Practising Binder Design on an Antibiotic Biosynthesis Monooxygenase

The target is an antibiotic biosynthesis monooxygenase from Kouleothrix sp.; the sequence used here may be one domain of it.

Target sequence: MIALTVSIEVLPEHIDAFIAATLANAHGARSEPGNLRFDVLRAEDNPQHFTLYEVYASAEALAAHRETPHYQRWLADVTPWMARPRTRVISQLLFFGDAAIH

Starting binder, a minibinder and the first reference: SSFAEFREASRALYEKVKASGDEEAERIFLKFVQEIVSLFEEEDLSPEEIKARAEEYAERYGGPPAEIIRAFIKDVLN

Folding the sequences together gives this model.
């Protein structure tokens, strides 16, 4: 299992559109057999800053995500709304919190 | 900056590609955007290095899709 942490700075006038597009991509990602988590976070102290936290079963599952129409459309739609290139950190998952904890 | 120029041009070109109704052109454009964004994310590449890699990507296609990608490269990454 691998984790992906993505940091995105969004131009202020595009925040609502970015949220809508990114939630649509998150729903698409959650339908993929190799996606185990897709969280969309907005920083409280910087409302223009978003974090995507994603977990994939394997490197192949992450590669498959990038070939999906929902990801590719998302990227083409939201890239003009980013203040700078997003940053990504790929991590080995050392502990996976139980998403079914309720 | 070269990213700012890229994002402005990608928006404008994507609108034209969507309006064309050509699904193959849209598919190729979406993969092209993905490739260029990945270059901006990987490291602090010079505009010349990014342009060269984008031209290599354009060489994979013939005809109108390749011409679209090359026009984009010349207008945006210069």
């Amino acid at each position: 299992m691998i984790a992906l942490t993505v940091s995105i700075e969004v131009l202020p006038e595009h925040i609502d559109a970015f949220i809508a597009a990114t939630l649509a991509n998150a729903h698409g990602a959650r339908s993929e057999p190799g996606n185990l988590r897709f969280d969309v976070l907005r920083a409280e102290d910087n409302p223009q800053h978003f974090t995507l936290y994603e977990v994939y079963a394997s490197a192949e599952a992450l590669a498959a995500h990038r070939e999906t129409p929902h990801y590719q459309r998302w990227l083409a739609d939201v890239t003009p709304w980013m203040a700078r290139p997003r940053t990504r950190v790929i991590s080995q998952l050392l502990f996976f919190g139980d998403a079914a904890i309720h | 900056s070269s990213f700012a120029e890229f994002r402005e041009a990608s928006r404008a070109l994507y609108e034209k590609v969507k309006a064309s109704g050509d699904e193959e052109a849209e598919r190729i454009f979406l993969k092209f955007v993905q490739e260029i964004v990945s270059l901006f994310e990987e490291e602090d590449l010079s505009p010349e290095e990014i342009k060269a890699r984008a031209e290599e990507y354009a060489e994979r296609y013939g005809g109108p899709p390749a011409e679209i990608i090359r026009a984009f490269i010349k207008d945006v990454l210069n």

Every structure and every outcome below comes from a computer model's prediction; none of it has been measured in a laboratory.

Claim: the F3M/E41N candidate is a better binder than the reference. Agree or disagree? Disagree; it is predicted to bind far worse, so the starting design stays the reference. In that design, the binder's F3 on helix 1 rests against the target's T79, M82, A83, R84 and P85, while E41 on helix 2 forms salt bridges with the target's R86 and R88. The model gives no reliable placement for the candidate. N41 has no charge to offer those arginines, which may contribute, but the two replacements cannot be separated.

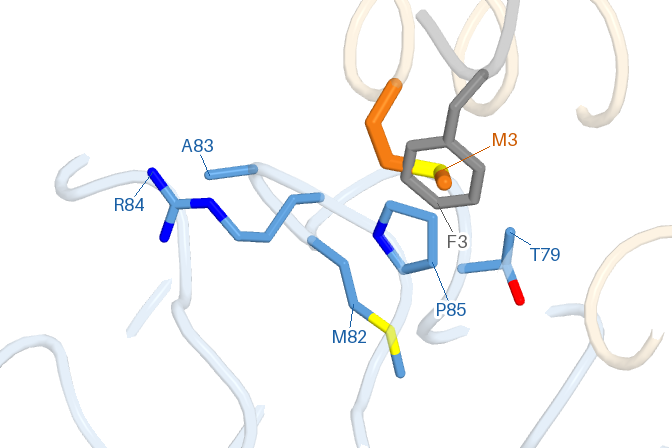
F3M laid onto the earlier design's pose, with the old side chain in gray, the new one in orange and the target's T79, M82, A83, R84 and P85 in blue. Each close-up shows one of several predicted models, with close polar atoms joined by dashes; some don't hold up in repeat predictions, and the text doesn't count them.

What does L30V/F40Y do to the interaction with the target? It is predicted to loosen it, and the reference stays as it was. Both positions are on the binder's helix 2. L30 lies against the target's Q72 and R73; the smaller V30 touches Q72 and A76 instead. Y40 keeps F40's contact with the target's P85. Two salt bridges even appear, from the binder's K18 to D77 and E42 to R88. The smaller side chain at 30 is a possible cause, but the contacts do not settle it.

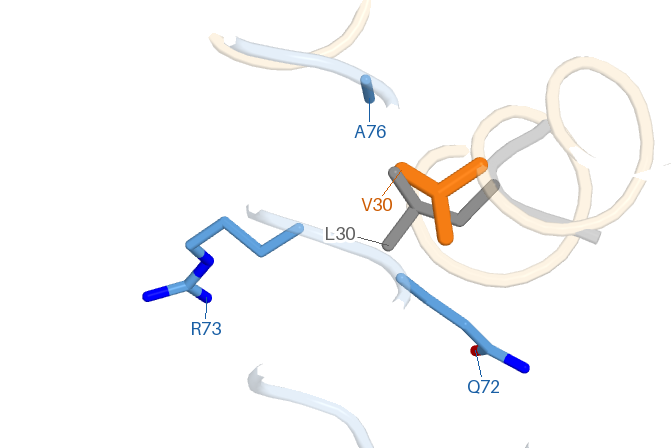
L30V, shown with the target's Q72, R73 and A76.

Up, down or flat: how does Y14L affect binding? Down, by a large predicted margin, and the candidate is dropped. Y14 sits on the binder's helix 1, against the target's A76. Leucine is also greasy but lacks the aromatic ring and the hydroxyl, and one or both may matter here. With no dependable pose for the candidate, the contacts cannot confirm that.

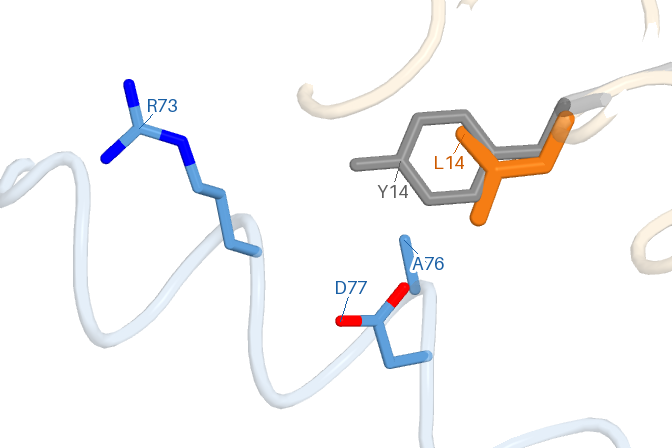
Y14L, shown with the target's R73, A76 and D77.

How would F3W change the interaction with the target? It is predicted to strengthen it, and W3 is carried forward into the new reference. The larger aromatic side chain still covers the target's T79, M82, R84 and P85, and it adds a hydrogen bond to the backbone of M82. The contact with A83 goes, as does a hydrogen bond from the binder's R7 to A83's backbone. A plausible reading is that tryptophan suits this spot because it is broad and greasy yet can also hydrogen-bond.

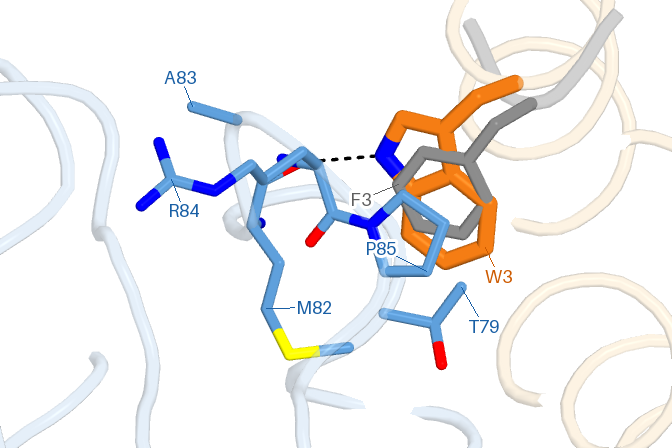
F3W, shown with the target's T79, M82, A83, R84 and P85.

Imagine a version of this binder that differs from the reference only by R11G/V76L. How would its affinity compare? Higher, by prediction, and both replacements are kept. R11, on helix 1, lies against the target's P80, and G11 leaves only a trace of that contact. Position 76, on helix 4, has no lasting contact with the target before or after. Elsewhere the binder's K18 pairs with the target's D77 and E26 with R73, while R7 loses its hydrogen bond to M82's backbone. The new salt bridges may explain the gain, though neither replacement can be credited alone.

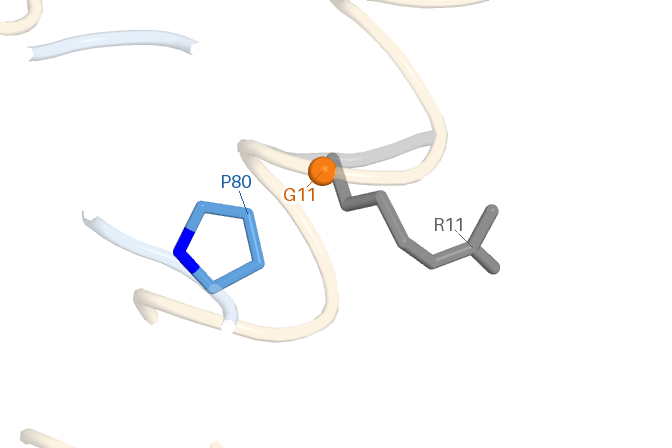
R11G, shown with the target's P80.

Could R7E boost the binder's hold on the target? No, it is predicted to reduce binding severely, and the reference is unchanged. R7, on helix 1, lies along the target's T79 and P80 and hydrogen-bonds to P80's backbone. Glutamate reverses the charge, which probably costs the binder that arrangement. The model finds no trustworthy pose for the candidate, so what replaces it is unknown.

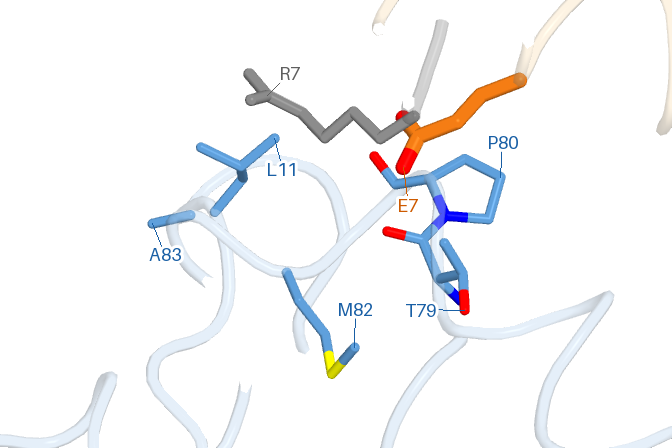
R7E laid onto the earlier design's pose, with the target's L11, T79, P80, M82 and A83.

Claim: R7K/F40N makes a better binder than the reference. Agree or disagree? Disagree; the prediction is far worse, and the candidate is set aside. K7 keeps the positive charge, still touches the target's T79 and P80, and hydrogen-bonds to M82's backbone. N40, however, almost loses P85, and the binder's W3 gives up both its packing on M82 and its hydrogen bond there. E15 also ends up near the target's D77, two like charges. Polar asparagine is a poor match for a proline, which may be part of the cause, but the pair is not separated.

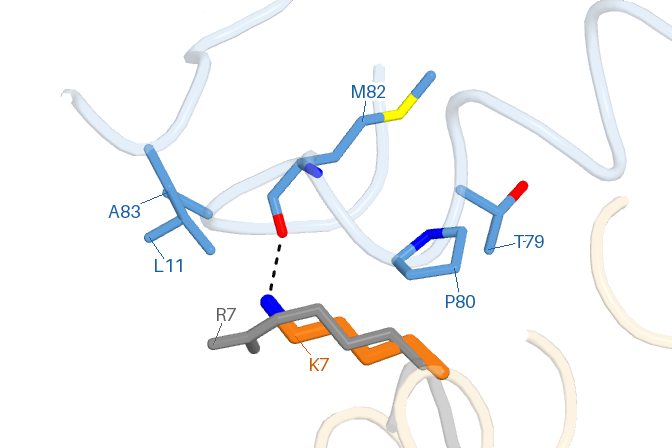
R7K, shown with the target's L11, T79, P80, M82 and A83.

What does R7D/S10Q do to the interaction? It is predicted to loosen it greatly, and the reference stands. D7 still touches the target's T79 and P80 but loses the hydrogen bond to P80's backbone. Q10, also on helix 1, gains contact with P80 and a hydrogen bond to A76's backbone, where S10 had made only slight contact with T79 and P80. The binder's E15 again comes close to D77. Swapping a long positive side chain for a short negative one is the likelier source of harm, though the two replacements came together.

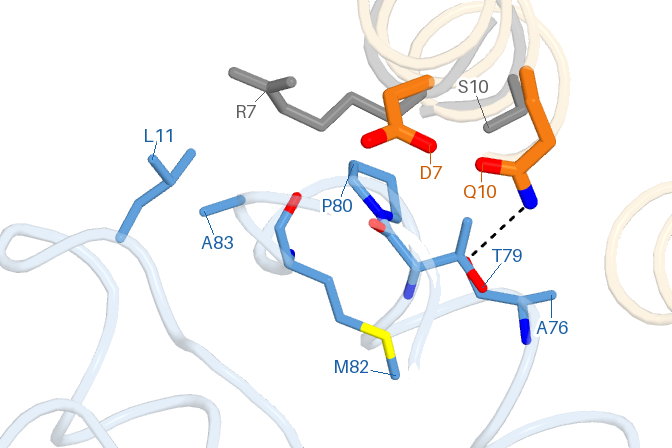
R7D and S10Q, shown with the target's L11, A76, T79, P80, M82 and A83.

Up, down or flat: how does Q34D affect binding? Flat, by prediction, so the reference is kept. Q34, on helix 2, hydrogen-bonds to R66's backbone and to Q72, and lies against L75, all on the target. D34 gives up those hydrogen bonds, forms a salt bridge with R66 and keeps L75. The binder's E41 also comes to rest on R88. One polar arrangement seems to stand in for the other.

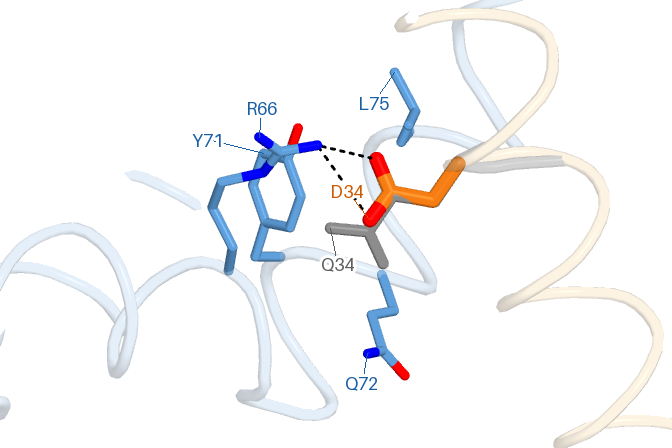
Q34D, shown with the target's R66, Y71, Q72 and L75.

How would W3P change the interaction with the target? It is predicted to weaken it drastically, and W3 remains. Proline offers neither the tryptophan's wide aromatic surface nor its hydrogen bond to M82's backbone, and either loss could hurt. No believable pose emerges for the candidate, so its actual contacts cannot be described.

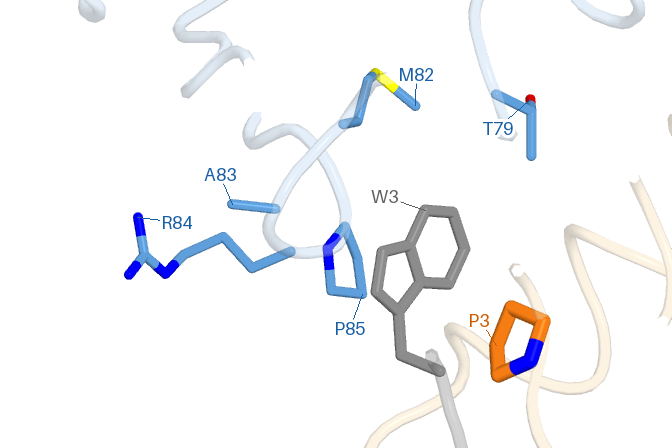
W3P laid onto the earlier design's pose, with the target's T79, M82, A83, R84 and P85.

Suppose a binder differs from the reference only by S10V/S38D. How would its affinity compare? Higher, by prediction, and both replacements join the reference. V10, on helix 1, now lies against the target's P80, a greasy partner for a greasy residue. D38, on helix 2, forms a salt bridge with R66, where S38 had made only faint contact with R88. The binder's E41 adds packing on R88. E15 sits near D77 with the same charge, a blemish this candidate evidently tolerates in the model. Both new contacts make chemical sense, but the gain belongs to the pair.

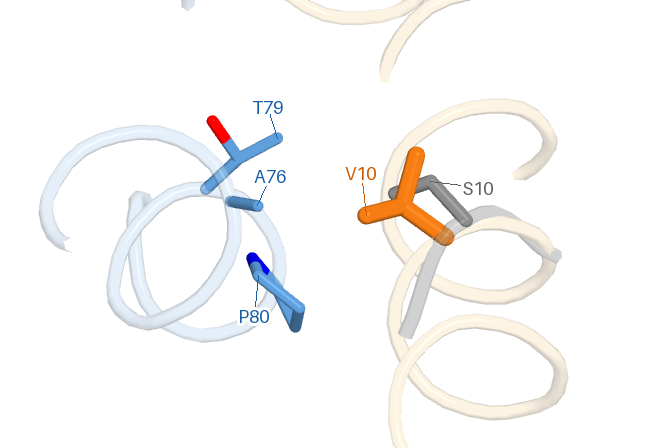
S10V, shown with the target's A76, T79 and P80.

Could L30Q/E41T boost the binder's hold on the target? No, it is predicted to reduce binding, and the reference stays. Q30 keeps the target's Q72 and R73 and adds A76. T41 loses both salt bridges, to R86 and R88, and keeps only a slight touch on R86. Elsewhere the binder's K31 gains Q72 and V33 gains T79. The contacts point more towards the lost negative charge at 41, without proving it.

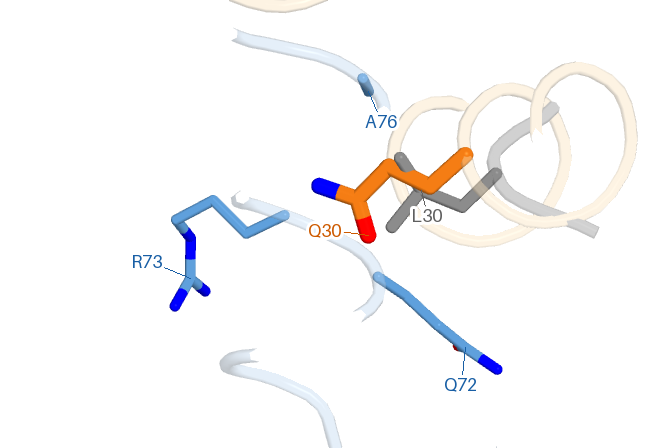
L30Q, shown with the target's Q72, R73 and A76.

Claim: W3M/E41Q improves on the reference. Agree or disagree? Disagree; it is predicted to bind far worse, and it goes no further. Methionine is greasy but not aromatic, and glutamine is polar but uncharged, so the candidate lacks both the tryptophan ring near M82 and P85 and the negative charge facing the target's R86 and R88. Either could matter; the model offers no reliable pose to choose between them.

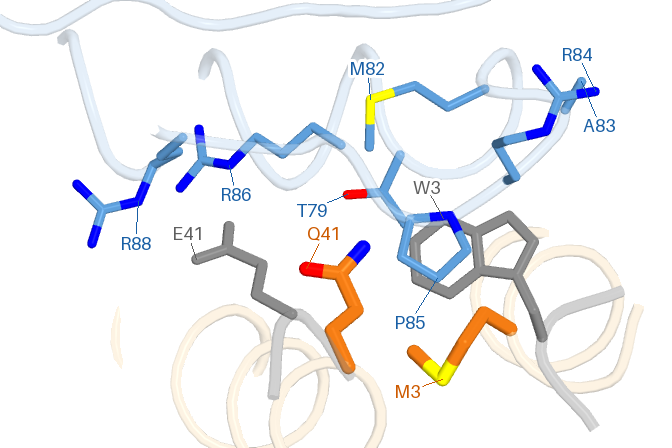
W3M and E41Q laid onto the earlier design's pose, with the target's T79, M82, A83, R84, P85, R86 and R88.

What does W3K/Y14H do to the interaction? It is predicted to loosen it severely, and the reference is unchanged. In the reference, W3 covers the target's T79, M82, R84 and P85, and Y14 lies against A76 and D77. K3 would bring a positive charge close to R84, an unfavorable pairing that may contribute. The pose is too uncertain to say what H14 does, and the replacements are not tested apart.

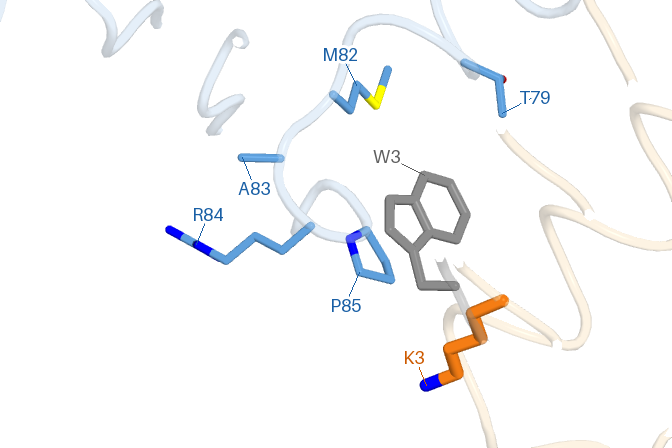
W3K, shown with the target's T79, M82, A83, R84 and P85.

Up, down or flat: how does Y14L/I28V affect binding? Flat, by prediction, and the reference is kept. L14 holds the same target residues as Y14, A76 and D77. Position 28, on helix 2, has no steady target contact either way. The binder's E26 loses its salt bridge with R73 and L30 loses R73 too, but V33 gains A76 and E15 no longer crowds D77. These changes may roughly cancel. Y14L alone was costly in the starting design, so its effect seems to depend on the surrounding sequence.

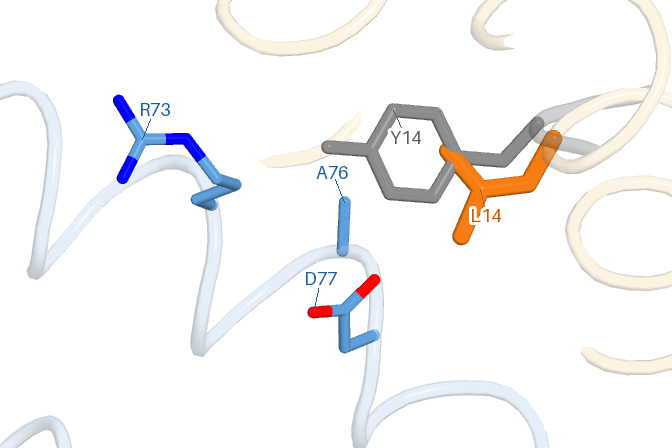
Y14L, shown with the target's R73, A76 and D77.

How would Y14L/I68H change the interaction with the target? It likely wouldn't; the prediction is about level, and the reference stays. L14 again keeps A76 and D77, and position 68, on helix 4, has no steady target contact before or after. The binder's L30 loses R73, while E15 moves out of D77's neighborhood. With the contacts at 14 preserved, a level result is unsurprising.

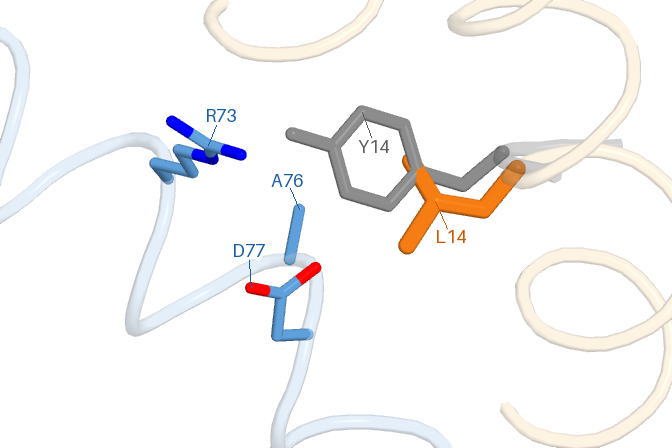
Y14L in the candidate that also carries I68H, shown with the target's R73, A76 and D77.

Picture the reference with only W3F/Q34N changed. How would its affinity compare? Lower, by prediction, so neither replacement is adopted. F3 keeps the target's T79, M82, R84 and P85 but not the hydrogen bond to M82's backbone. N34 hydrogen-bonds to Q72's backbone and touches Q72 and L75, but no longer reaches R66. The binder's R7, V33 and V37 pick up contacts with A83, A76 and T79 respectively. The lost tryptophan hydrogen bond is a reasonable suspect, with the shorter side chain at 34 another.

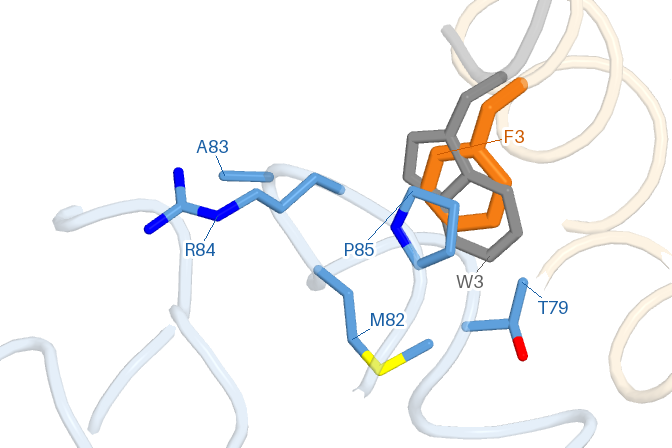
W3F, shown with the target's T79, M82, A83, R84 and P85.

Could F6Y/Y14W boost the binder's hold on the target? No, it is predicted to reduce binding, and the reference remains. Y6, on helix 1, still rests on the target's T79. W14 touches R73 and A76 and hydrogen-bonds to D77, and R7 gains L11 and a hydrogen bond to A83's backbone. Meanwhile the binder's Q34 loses its hydrogen bonds to R66's backbone and to Q72. The bulkier residue at 14 may disturb its surroundings, but the contacts give no clear verdict.

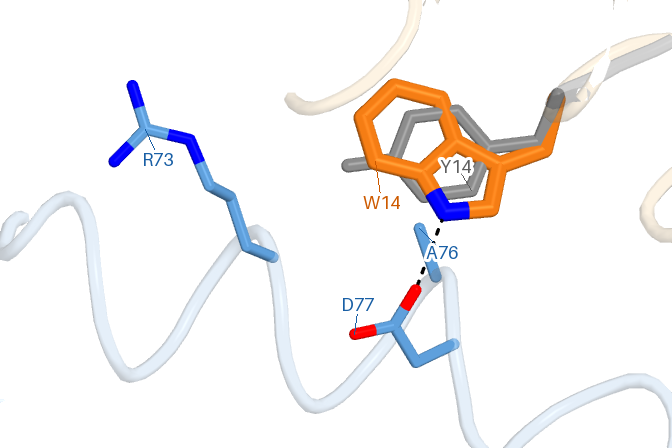
Y14W, shown with the target's R73, A76 and D77.

The best design overall is therefore the one carrying F3W, R11G/V76L and S10V/S38D, predicted to bind far better than the starting design.

Final binder sequence: SSWAEFREAVGALYEKVKASGDEEAERIFLKFVQEIVDLFEEEDLSPEEIKARAEEYAERYGGPPAEIIRAFIKDLLN

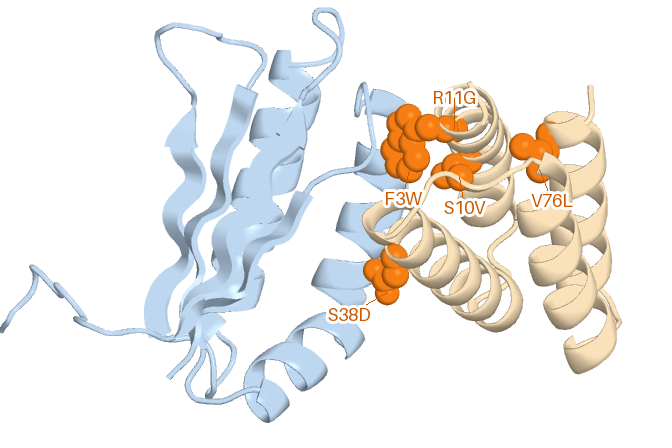
The whole final complex, with the target in pale blue, the binder in pale orange and the side chains that differ from the start as orange spheres.

What does this target want from a binder? The predictions favor a large aromatic residue at position 3, over the target's T79, M82, R84 and P85. Tryptophan beats phenylalanine when tested alone, and proline fails alone; methionine and lysine fail only in company. At position 7, they favor keeping arginine beside T79 and P80. Glutamate fails alone, while aspartate and lysine fail alongside other replacements, so positive charge by itself may not suffice.

Along helix 2, the predictions favor negative charge facing the target's arginines: E41 towards R86 and R88, and D38 towards R66. Every candidate that removes E41's charge does worse, though always with a second replacement. Position 34 accepts glutamine or aspartate about equally, and asparagine is doubtful. Leucine at 30 and phenylalanine at 40 remain the safer choices, though neither is tested alone.

Position 10 appears to suit a small greasy residue against P80, and position 11 can apparently do without its arginine, again with the credit shared. Position 14 depends on context: leucine is costly in the starting design yet roughly neutral later, while histidine and tryptophan appear only in weaker pairs. The things to avoid are reversed charge at 7, a lost aromatic at 3 and neutral residues at 41. A new contact is no guarantee either, since several weaker candidates gain some.